Researcher: A loop tryptophan, next to two acidic residues, marks this site on a RadC-like JAB domain-containing protein from Sphingomonadaceae.

The target sequence: MPLLDSTQFLLLNDEWTPIHRVSADDDWREVVHELLQHDSQWLVIEQQRFDDQSPAPRWADIRFSRAISRRLRPIEVKLADHVIQGRGHHFSFRAAGLL

The starting antibody Fv: VH: QVQLVQSGAEVKKPGASVKVSCKASGYNFILGGSHWVRQAPGQGLEWMGYINPKRGNTKYAQNFQDRVTMTRDTSISTAYMELSRLRSDDTAVYYCARGGPPVSPLFFEYWGQGTTVTVSS VL: DIVMSQSPSSLSASVGDRVTITCKSSQSLYKSNLGNNLLAWYQQKPGKSPKLLIYWASTLASGVPDRFSGSGSGTDFTLTISSLQPEDFATYYCQQAYNGYTFGQGTKLEIK

Co-folded model of the target and the binder:
Amino acid sequence: MPLLDSTQFLLLNDEWTPIHRVSADDDWREVVHELLQHDSQWLVIEQQRFDDQSPAPRWADIRFSRAISRRLRPIEVKLADHVIQGRGHHFSFRAAGLL
Amino acid sequence: QVQLVQSGAEVKKPGASVKVSCKASGYNFILGGSHWVRQAPGQGLEWMGYINPKRGNTKYAQNFQDRVTMTRDTSISTAYMELSRLRSDDTAVYYCARGGPPVSPLFFEYWGQGTTVTVSS
Amino acid sequence: DIVMSQSPSSLSASVGDRVTITCKSSQSLYKSNLGNNLLAWYQQKPGKSPKLLIYWASTLASGVPDRFSGSGSGTDFTLTISSLQPEDFATYYCQQAYNGYTFGQGTKLEIK
Repeated sequence: MPLLDSTQFLLLNDEWTPIHRVSADDDWREVVHELLQHDSQWLVIEQQRFDDQSPAPRWADIRFSRAISRRLRPIEVKLADHVIQGRGHHFSFRAAGLL
Repeated sequence: QVQLVQSGAEVKKPGASVKVSCKASGYNFILGGSHWVRQAPGQGLEWMGYINPKRGNTKYAQNFQDRVTMTRDTSISTAYMELSRLRSDDTAVYYCARGGPPVSPLFFEYWGQGTTVTVSS
Repeated sequence: DIVMSQSPSSLSASVGDRVTITCKSSQSLYKSNLGNNLLAWYQQKPGKSPKLLIYWASTLASGVPDRFSGSGSGTDFTLTISSLQPEDFATYYCQQAYNGYTFGQGTKLEIK
């Protein structure tokens, strides 16, 4: 997890409709419990850059995105996007072709 | 850049139908709902409905339920809205709108340029 | 249907003024499973498409100046412009996304 950034997981149904949000600081077992309990098929990583700094992805952000994708694979949940919010704009991994 | 480009202005007589298109580019078409919103001259915004481009299922505002049909063609990233049995009070600008990550289909970050439909005898 | 009521319907203000526009819904827009309110604010200038300003009641959309802010929860919401600029003269709409997607009737902000 990128240091000092605030990160949450937004759980989506099969139609990309938001159904639940959970903190990325929670134990992964609790995150999986919420995913399974809500029958979630997609997840978005919502990341707020510390001190509203640039949303440009850093190596740690890319590693985090990949780690979450790997952890989701066994439970057949897909990473819909990883979005980093910064001052005045955001960065979308999916829009940038990184997903 | 995400772009939504709509078809051109239409002039129709009462009782006719109109079909407006909205072509998306710069974004994966199936990742968000395609919404339609209209605005009569001097009036506010009125949500008409949406279509889920992946599944093709729709939800229409109650006022339009019996007259509107929303469709899409995923091969050309285009959504369509057809309004039948037109009346003079259907004269309006018709917008397509979309959300997307991190703004889900709930909030409209992207809007087409609008299509003016004029219904007059 | 969830009814959205904006107040005032119009107002006149000068550059530099603090402006407050309110939006009231006929039922709560808060969803506990999402931890937020399904409410957005849009700006529309004559002849232009609407522009998203605020979503999730208080989150500033990309590229929107920080003089804009959103607040409120449940049924009562407020859009504030802290120091009005010439480019802010427009019509403002709130929109619920809780059930359906209904807009308020709009608030026209005119130069005094």

Modeller: All the structures and outcomes we discuss come from a model, so they are plausible predictions that no measurement has checked. H: and L: mark the antibody's heavy and light chains, and target residues have no prefix. Numbering runs sequentially along each chain, not by an antibody scheme.

Researcher: L:Leu34 in CDR-L1 lies against Pro18, Ile19 and His20, with a backbone hydrogen bond to Arg21. Before I order L:L34D, is it predicted to hurt binding?

Modeller: Yes, predicted binding suffers, and the mutant has no reliable pose. A charged aspartate probably suits this largely nonpolar patch poorly. The starting design remains the current lead.

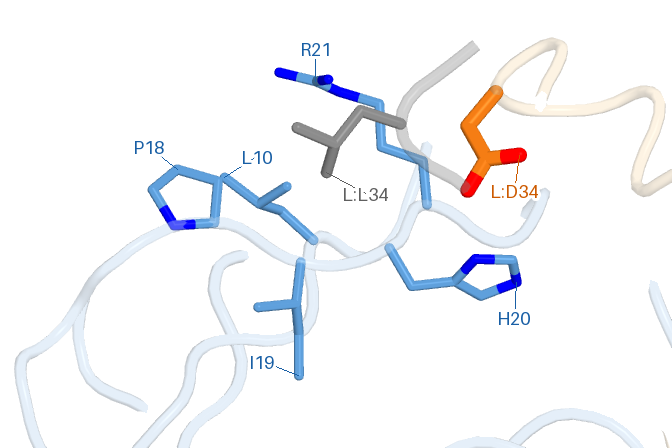
L:L34D near Pro18, Ile19, His20 and Arg21, with the old side chain gray, the new one orange and target residues blue. Each close-up shows one of several predicted models, with close polar atoms joined by dashes; the description keeps to bonds found in a majority of the models.

Researcher: H:Pro102 in CDR-H3 rests on Val83. Summarise what H:P102A means for binding.

Modeller: Predicted binding is essentially unaltered, so proline stays. Alanine keeps the Val83 contact and adds His90, suggesting that another small side chain can serve here.

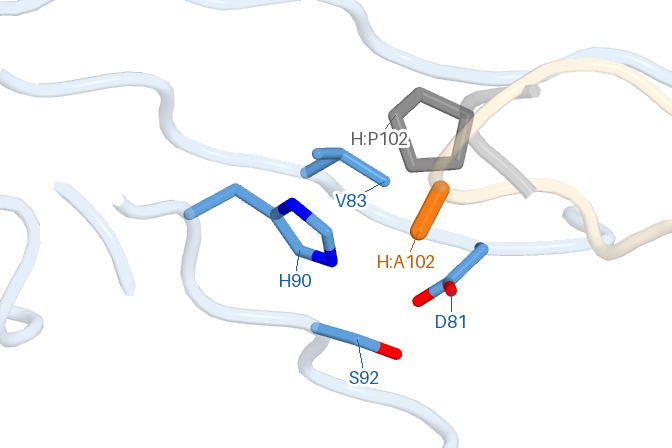
H:P102A with Asp81, Val83, His90 and Ser92.

Researcher: H:Asn52 in CDR-H2 only grazes Glu15. Which is expected to bind more tightly, H:N52L or the current lead?

Modeller: The mutant, by a wide margin, and it becomes the current lead. Leucine packs against Glu15, which also gains a backbone-to-backbone hydrogen bond with H:Gly32, contact with H:Lys54 and a salt bridge with H:Arg55. The H:Asn57 hydrogen bond to Glu15 and the H:Leu31 contact with Arg94 disappear. A longer aliphatic surface probably seats the glutamate where several partners can reach it.

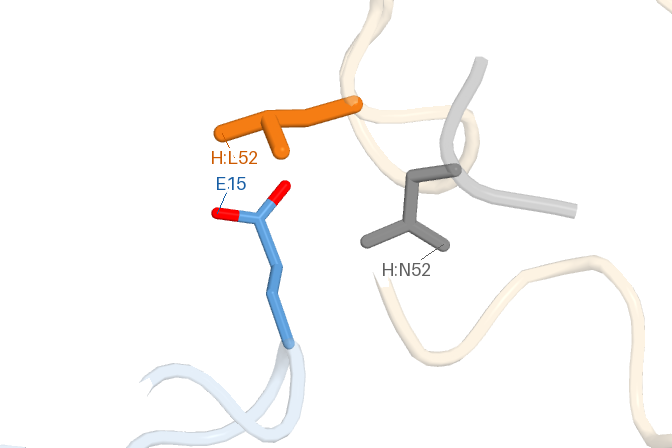
H:N52L beside Glu15.

Researcher: H:Pro102 now touches Trp16, Val44, Ala80 and Asp81. Would H:P102L hurt binding?

Modeller: Yes, computed binding weakens. Leucine sits against His90, Ser92 and Ala95 instead, and H:Arg55 loses its salt bridge to Glu15. It seems too large for the space proline occupies.

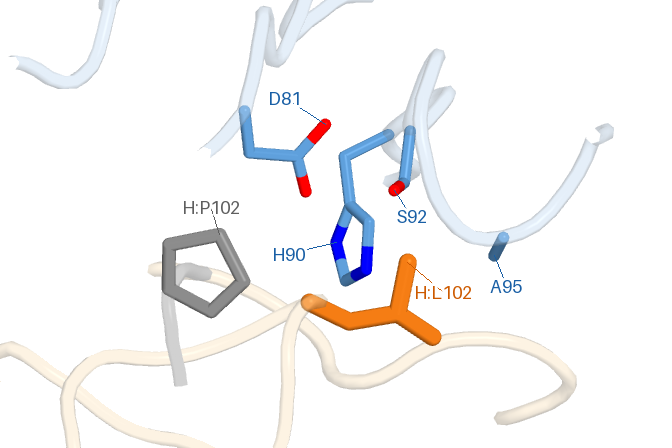
H:P102L with Asp81, His90, Ser92 and Ala95, the old binder overlaid on the new pose.

Researcher: L:Asn33 hydrogen-bonds to the Ile19 backbone, while its own backbone bonds to His20 and Arg21. What is the consequence of L:N33V?

Modeller: Reduced binding is predicted. The His20 and Arg21 bonds survive, but valine has no amide to offer Ile19, which is the likely cost. Elsewhere, H:Val103 gains Val44 and H:Pro101 loses Trp16.

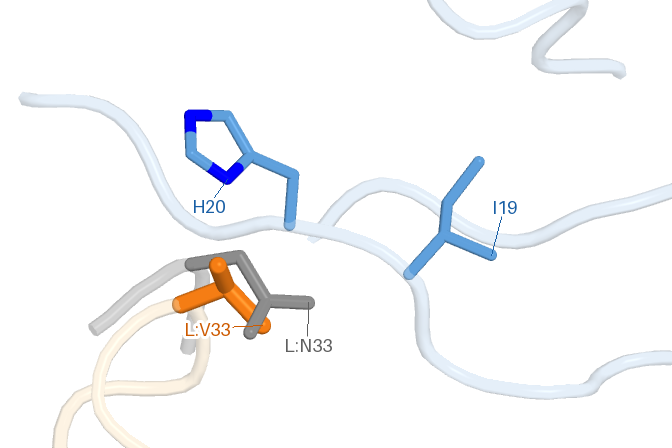
L:N33V beside Ile19 and His20.

Researcher: L:Leu34 still covers Pro18, Ile19 and His20. Compare L:L34T with the current lead.

Modeller: The current lead is predicted to bind far more tightly, and the mutant cannot be placed with confidence. Threonine is uncharged, so charge alone cannot explain both results here. The patch appears to need leucine's nonpolar bulk.

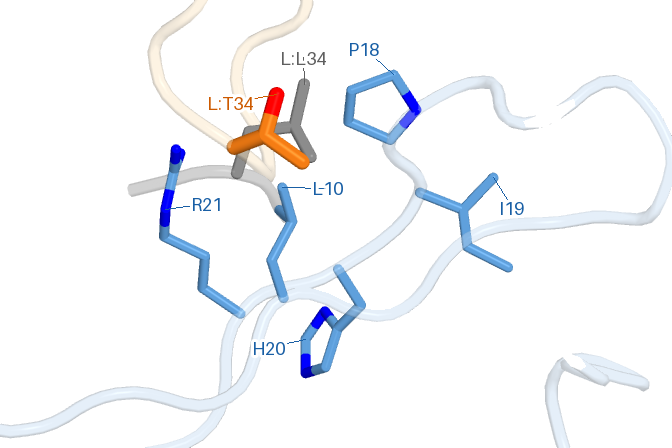
L:L34T with Leu10, Pro18, Ile19, His20 and Arg21.

Researcher: H:Leu31 in CDR-H1 leans on Trp16. Before H:L31I goes on the order sheet, does it harm binding?

Modeller: Yes, modelled binding drops. Isoleucine still touches Trp16, but H:Lys54 no longer packs against Glu15. Branching closer to the backbone may shift the neighbouring loops.

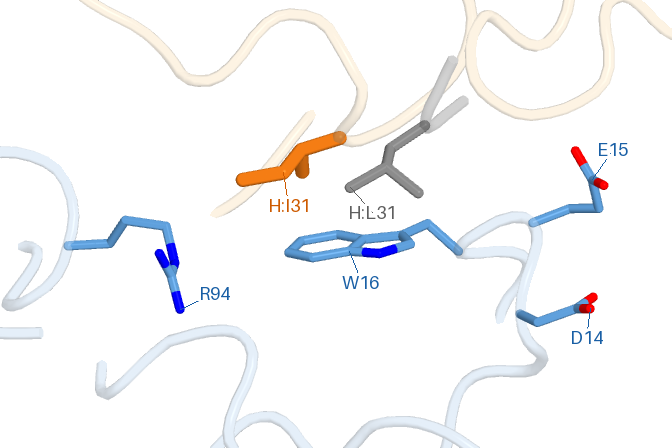
H:L31I with Asp14, Glu15, Trp16 and Arg94.

Researcher: Summarise H:P102W, which replaces the proline lying among Trp16, Val44, Ala80 and Asp81.

Modeller: Predicted binding is greatly reduced. Tryptophan gives up those partners and reaches only His90, consistent with a space too tight for its rings.

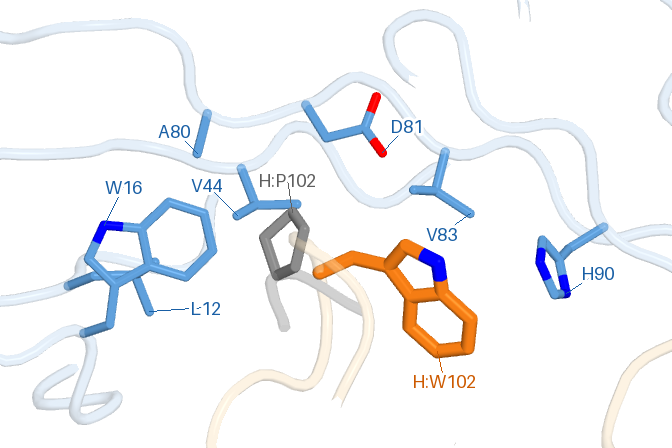
H:P102W with Trp16, Val44, Ala80, Asp81 and His90.

Researcher: H:Arg55 forms salt bridges with Asp14 and Glu15. Which binds more tightly in the predictions, H:R55N or the current lead?

Modeller: The current lead does. Asparagine hydrogen-bonds to Glu15, but the salt bridges go, as do the Glu15 contacts of H:Gly32 and H:Lys54. New packing of H:Pro101 on Asp81 and H:Pro102 on Val83 does not compensate. This acidic loop probably favours a long, positive side chain.

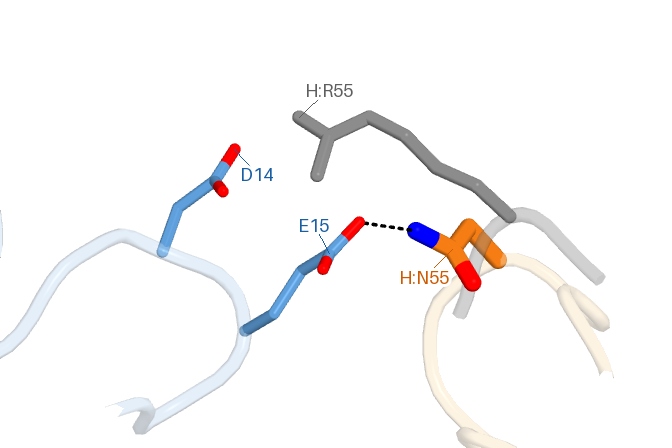
H:R55N beside Asp14 and Glu15.

Researcher: L:Gly35 in CDR-L1 has no consistent target contact, and L:Ala61 in CDR-L2 just brushes Gly88. Does L:G35Q + L:A61Q hurt binding?

Modeller: No, it is predicted to help, and both mutations enter the current lead. L:Gln35 hydrogen-bonds to Gln8 and the Arg21 backbone, while L:Gln61 finds no lasting partner and L:Asn33 loses its bond to His20. The contacts point to L:Gln35, but neither mutation appears alone, so the credit stays with the pair.

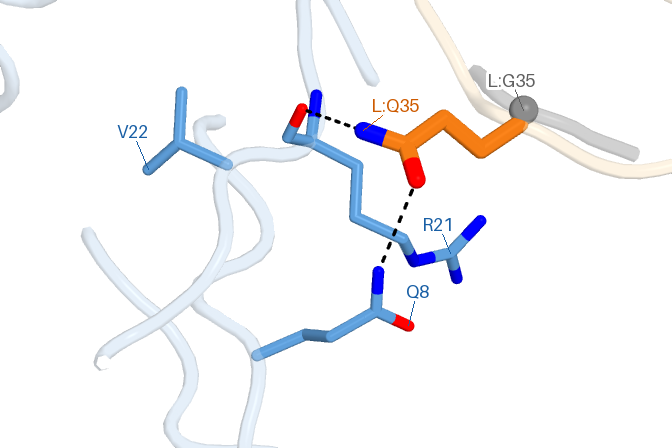
L:G35Q with Gln8, Arg21 and Val22.

Researcher: H:Pro102 now packs against Trp16 and Ala80, and L:Trp56 in CDR-L2 skims Leu10 and Arg21. Sum up H:P102F + L:W56Y.

Modeller: Much weaker binding is expected. Phenylalanine lies on Ser92 and Ala95, and tyrosine only brushes Arg21. The displacement resembles that of other large residues replacing H:Pro102, though the light-chain mutation may contribute.

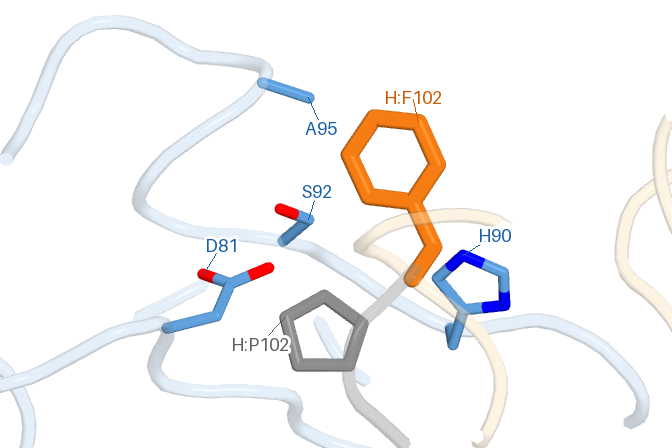
H:P102F with Asp81, His90, Ser92 and Ala95, the old binder overlaid on the new pose.

Researcher: H:Leu31 touches Trp16 and Trp42, while H:Lys54 lies along Asp14 and Glu15, forming a salt bridge with Asp14. How does H:L31T + H:K54S compare with the current lead?

Modeller: The current lead has far stronger predicted binding. Threonine contacts Trp16 and Arg94, but serine holds nothing steadily. The hydrogen bonds from H:Gly32 to Glu15 and L:Gln35 to Gln8 vanish, although L:Ser62 gains His89. Losing a positive charge beside the acidic loop plausibly matters, but the two effects cannot be separated.

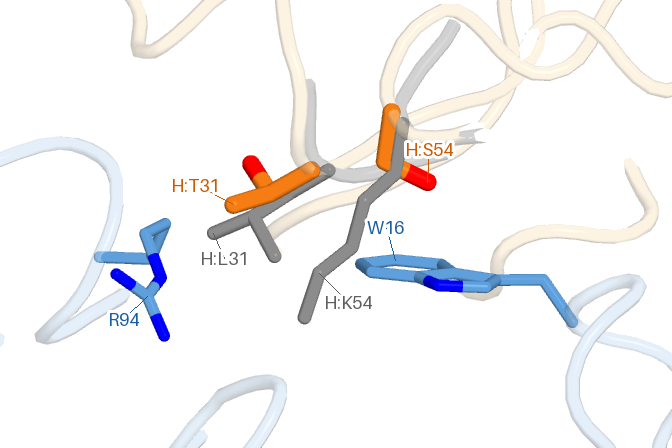
H:L31T + H:K54S with Trp16 and Arg94, the old binder overlaid on the new pose.

Researcher: H:Pro105 in CDR-H3 sits against Trp16 and Pro18. If I order H:P105A, should I expect binding to suffer?

Modeller: No, predicted binding improves, and this becomes the current lead. Alanine only grazes Trp16, and H:Leu31 loses Trp42, but H:Val103 now packs against Val44 and Glu46, and L:Gln35 against Arg21. Removing the proline ring may let the loop settle differently, to its neighbours' benefit.

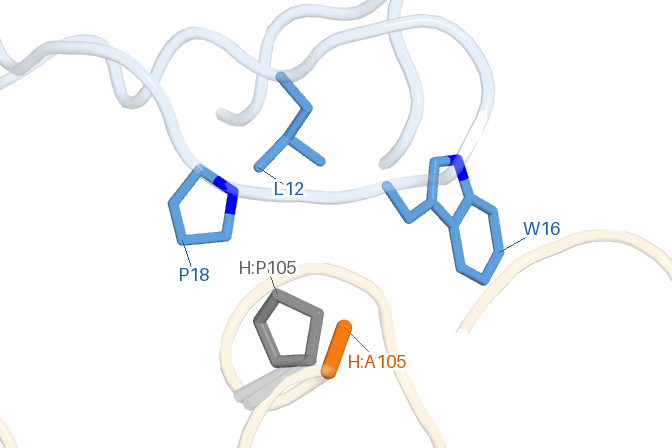
H:P105A with Leu12, Trp16 and Pro18.

Researcher: H:Leu31 rests on Trp16, and H:Leu52 on Glu15. What does H:L31Y + H:L52K do to binding?

Modeller: Computed binding is about the same, so neither is kept. Tyrosine spreads over Asp14, Glu15, Trp16 and Trp42, while lysine packs against Glu15 and hydrogen-bonds to Thr17. The wider contact brings no evident gain.

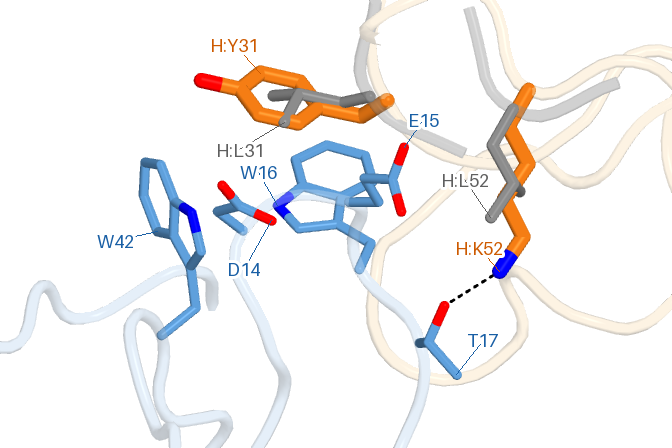
H:L31Y + H:L52K with Asp14, Glu15, Trp16, Thr17 and Trp42.

Researcher: Take H:L52K alone, replacing that leucine on Glu15. Does it or the current lead bind more tightly?

Modeller: Neither; they are predicted to be equivalent, and leucine stays. Lysine again contacts Glu15 and bonds to Thr17, its aliphatic stem probably standing in for leucine. This also suggests that the tyrosine in the pair is roughly neutral.

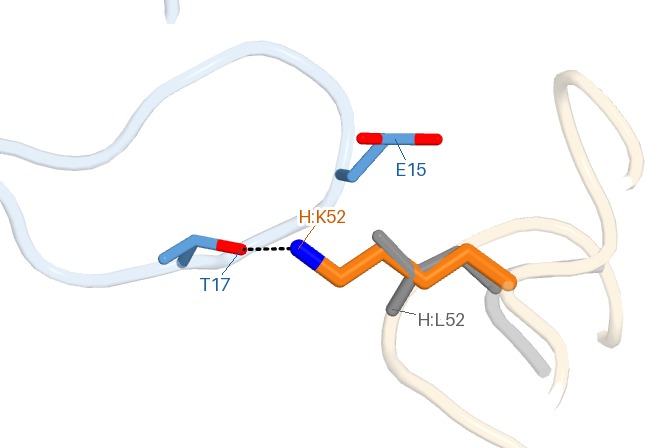
H:L52K beside Glu15 and Thr17.

Researcher: H:Pro101 in CDR-H3 makes only glancing contact with Trp16. Is H:P101S harmful to binding?

Modeller: No, it improves modelled binding and joins the current lead. Serine itself merely brushes Trp16 and Arg94, but H:Pro102 gains Arg94 and H:Ala105 settles on Trp16, while H:Val103 loses Val44. The benefit again looks indirect, perhaps from a less constrained backbone.

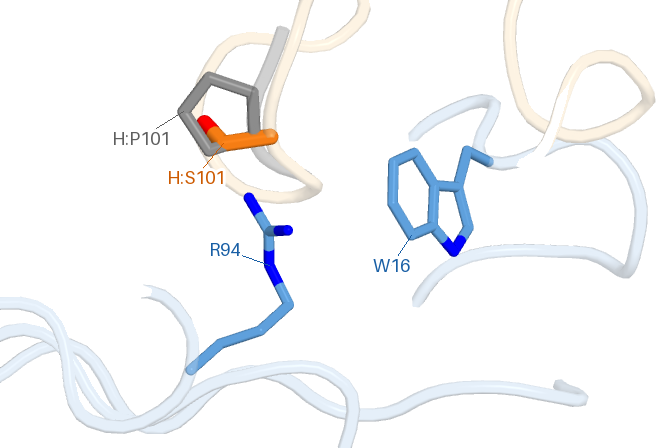
H:P101S with Trp16 and Arg94.

Researcher: H:Leu106 in CDR-H3 packs against Pro18. Summarise the effect of H:L106W.

Modeller: Predicted binding falls sharply. Tryptophan touches Thr17 and Pro18, but H:Pro102 trades Ala80 and Arg94 for Leu12, and the salt bridge between H:Arg55 and Glu15 breaks. The extra bulk probably pushes other parts of the interface out of place.

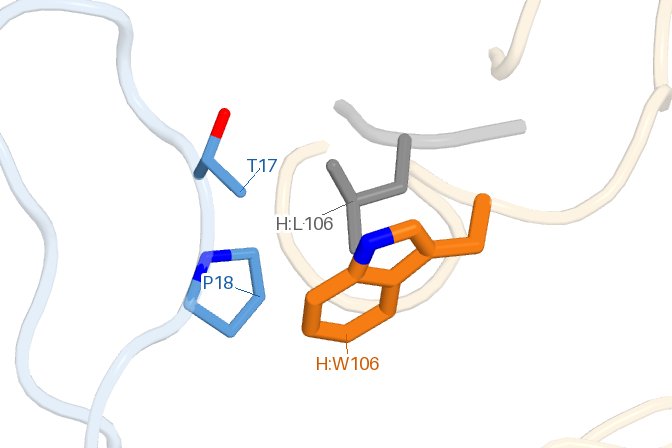
H:L106W beside Thr17 and Pro18.

Researcher: L:Leu60 in CDR-L2 lies on Gly88. Which is the tighter binder, L:L60G or the current lead?

Modeller: They look equivalent in the predictions, so the current lead stands. Glycine only skims Gln85 and His90, suggesting that the leucine contact contributes little.

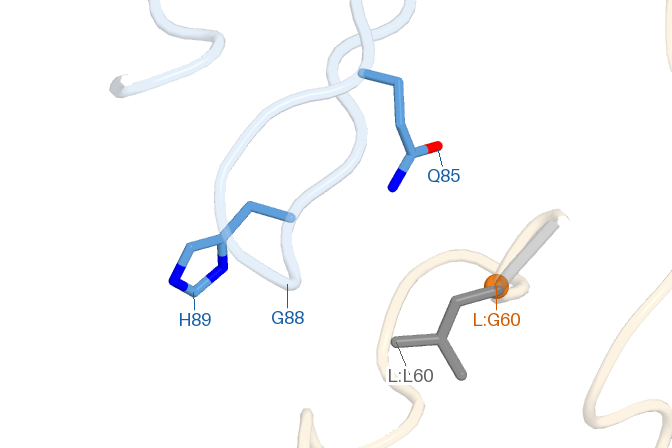
L:L60G with Gln85, Gly88 and His89.

Researcher: Which design is best overall?

Modeller: The one carrying H:N52L + H:P101S + H:P105A + L:G35Q + L:A61Q. It is predicted to bind far better than the start, and its interface is modelled with confidence.

Its sequence: VH: QVQLVQSGAEVKKPGASVKVSCKASGYNFILGGSHWVRQAPGQGLEWMGYILPKRGNTKYAQNFQDRVTMTRDTSISTAYMELSRLRSDDTAVYYCARGGSPVSALFFEYWGQGTTVTVSS VL: DIVMSQSPSSLSASVGDRVTITCKSSQSLYKSNLQNNLLAWYQQKPGKSPKLLIYWASTLQSGVPDRFSGSGSGTDFTLTISSLQPEDFATYYCQQAYNGYTFGQGTKLEIK

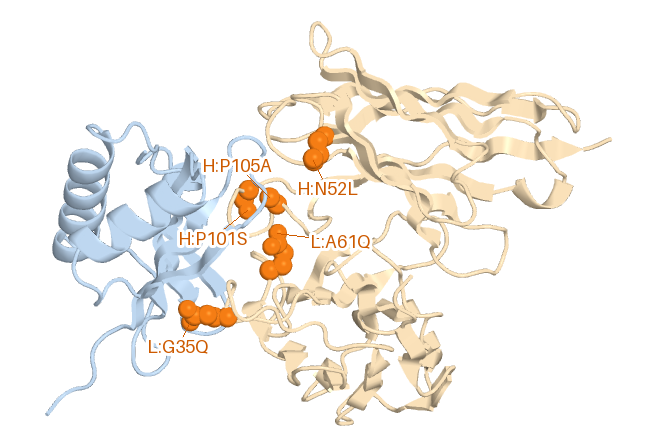
The whole final complex, with the target pale blue, the binder pale orange and side chains that differ from the start as orange spheres.

Researcher: What does this target want from a binder?

Modeller: At Asp14 and Glu15, the predictions favour positive side chains backed by aliphatic packing: H:Arg55, probably H:Lys54, and leucine or lysine at H:52, with the H:Gly32 backbone bonding to Glu15.

Around Trp16 and Pro18, they favour closely fitted nonpolar contacts from H:Leu31, H:Pro102, H:Ala105 and H:Leu106. H:102 should stay small, while serine at H:101 and alanine at H:105 both do better than proline.

Along the strand from Ile19 to Arg21, they favour the hydrophobic L:Leu34 flanked by amides that bond to the target's backbone: L:Asn33 and, on the evidence of a paired mutation, L:Gln35.

They argue against bulky residues at H:102, tryptophan at H:106, short polar residues at L:34, beta-branching at H:31, and removing the charge of H:Arg55 or the amide of L:Asn33. Extra contacts at the mutated residue do not reliably improve predicted binding, so judge each mutation by what happens across the whole interface.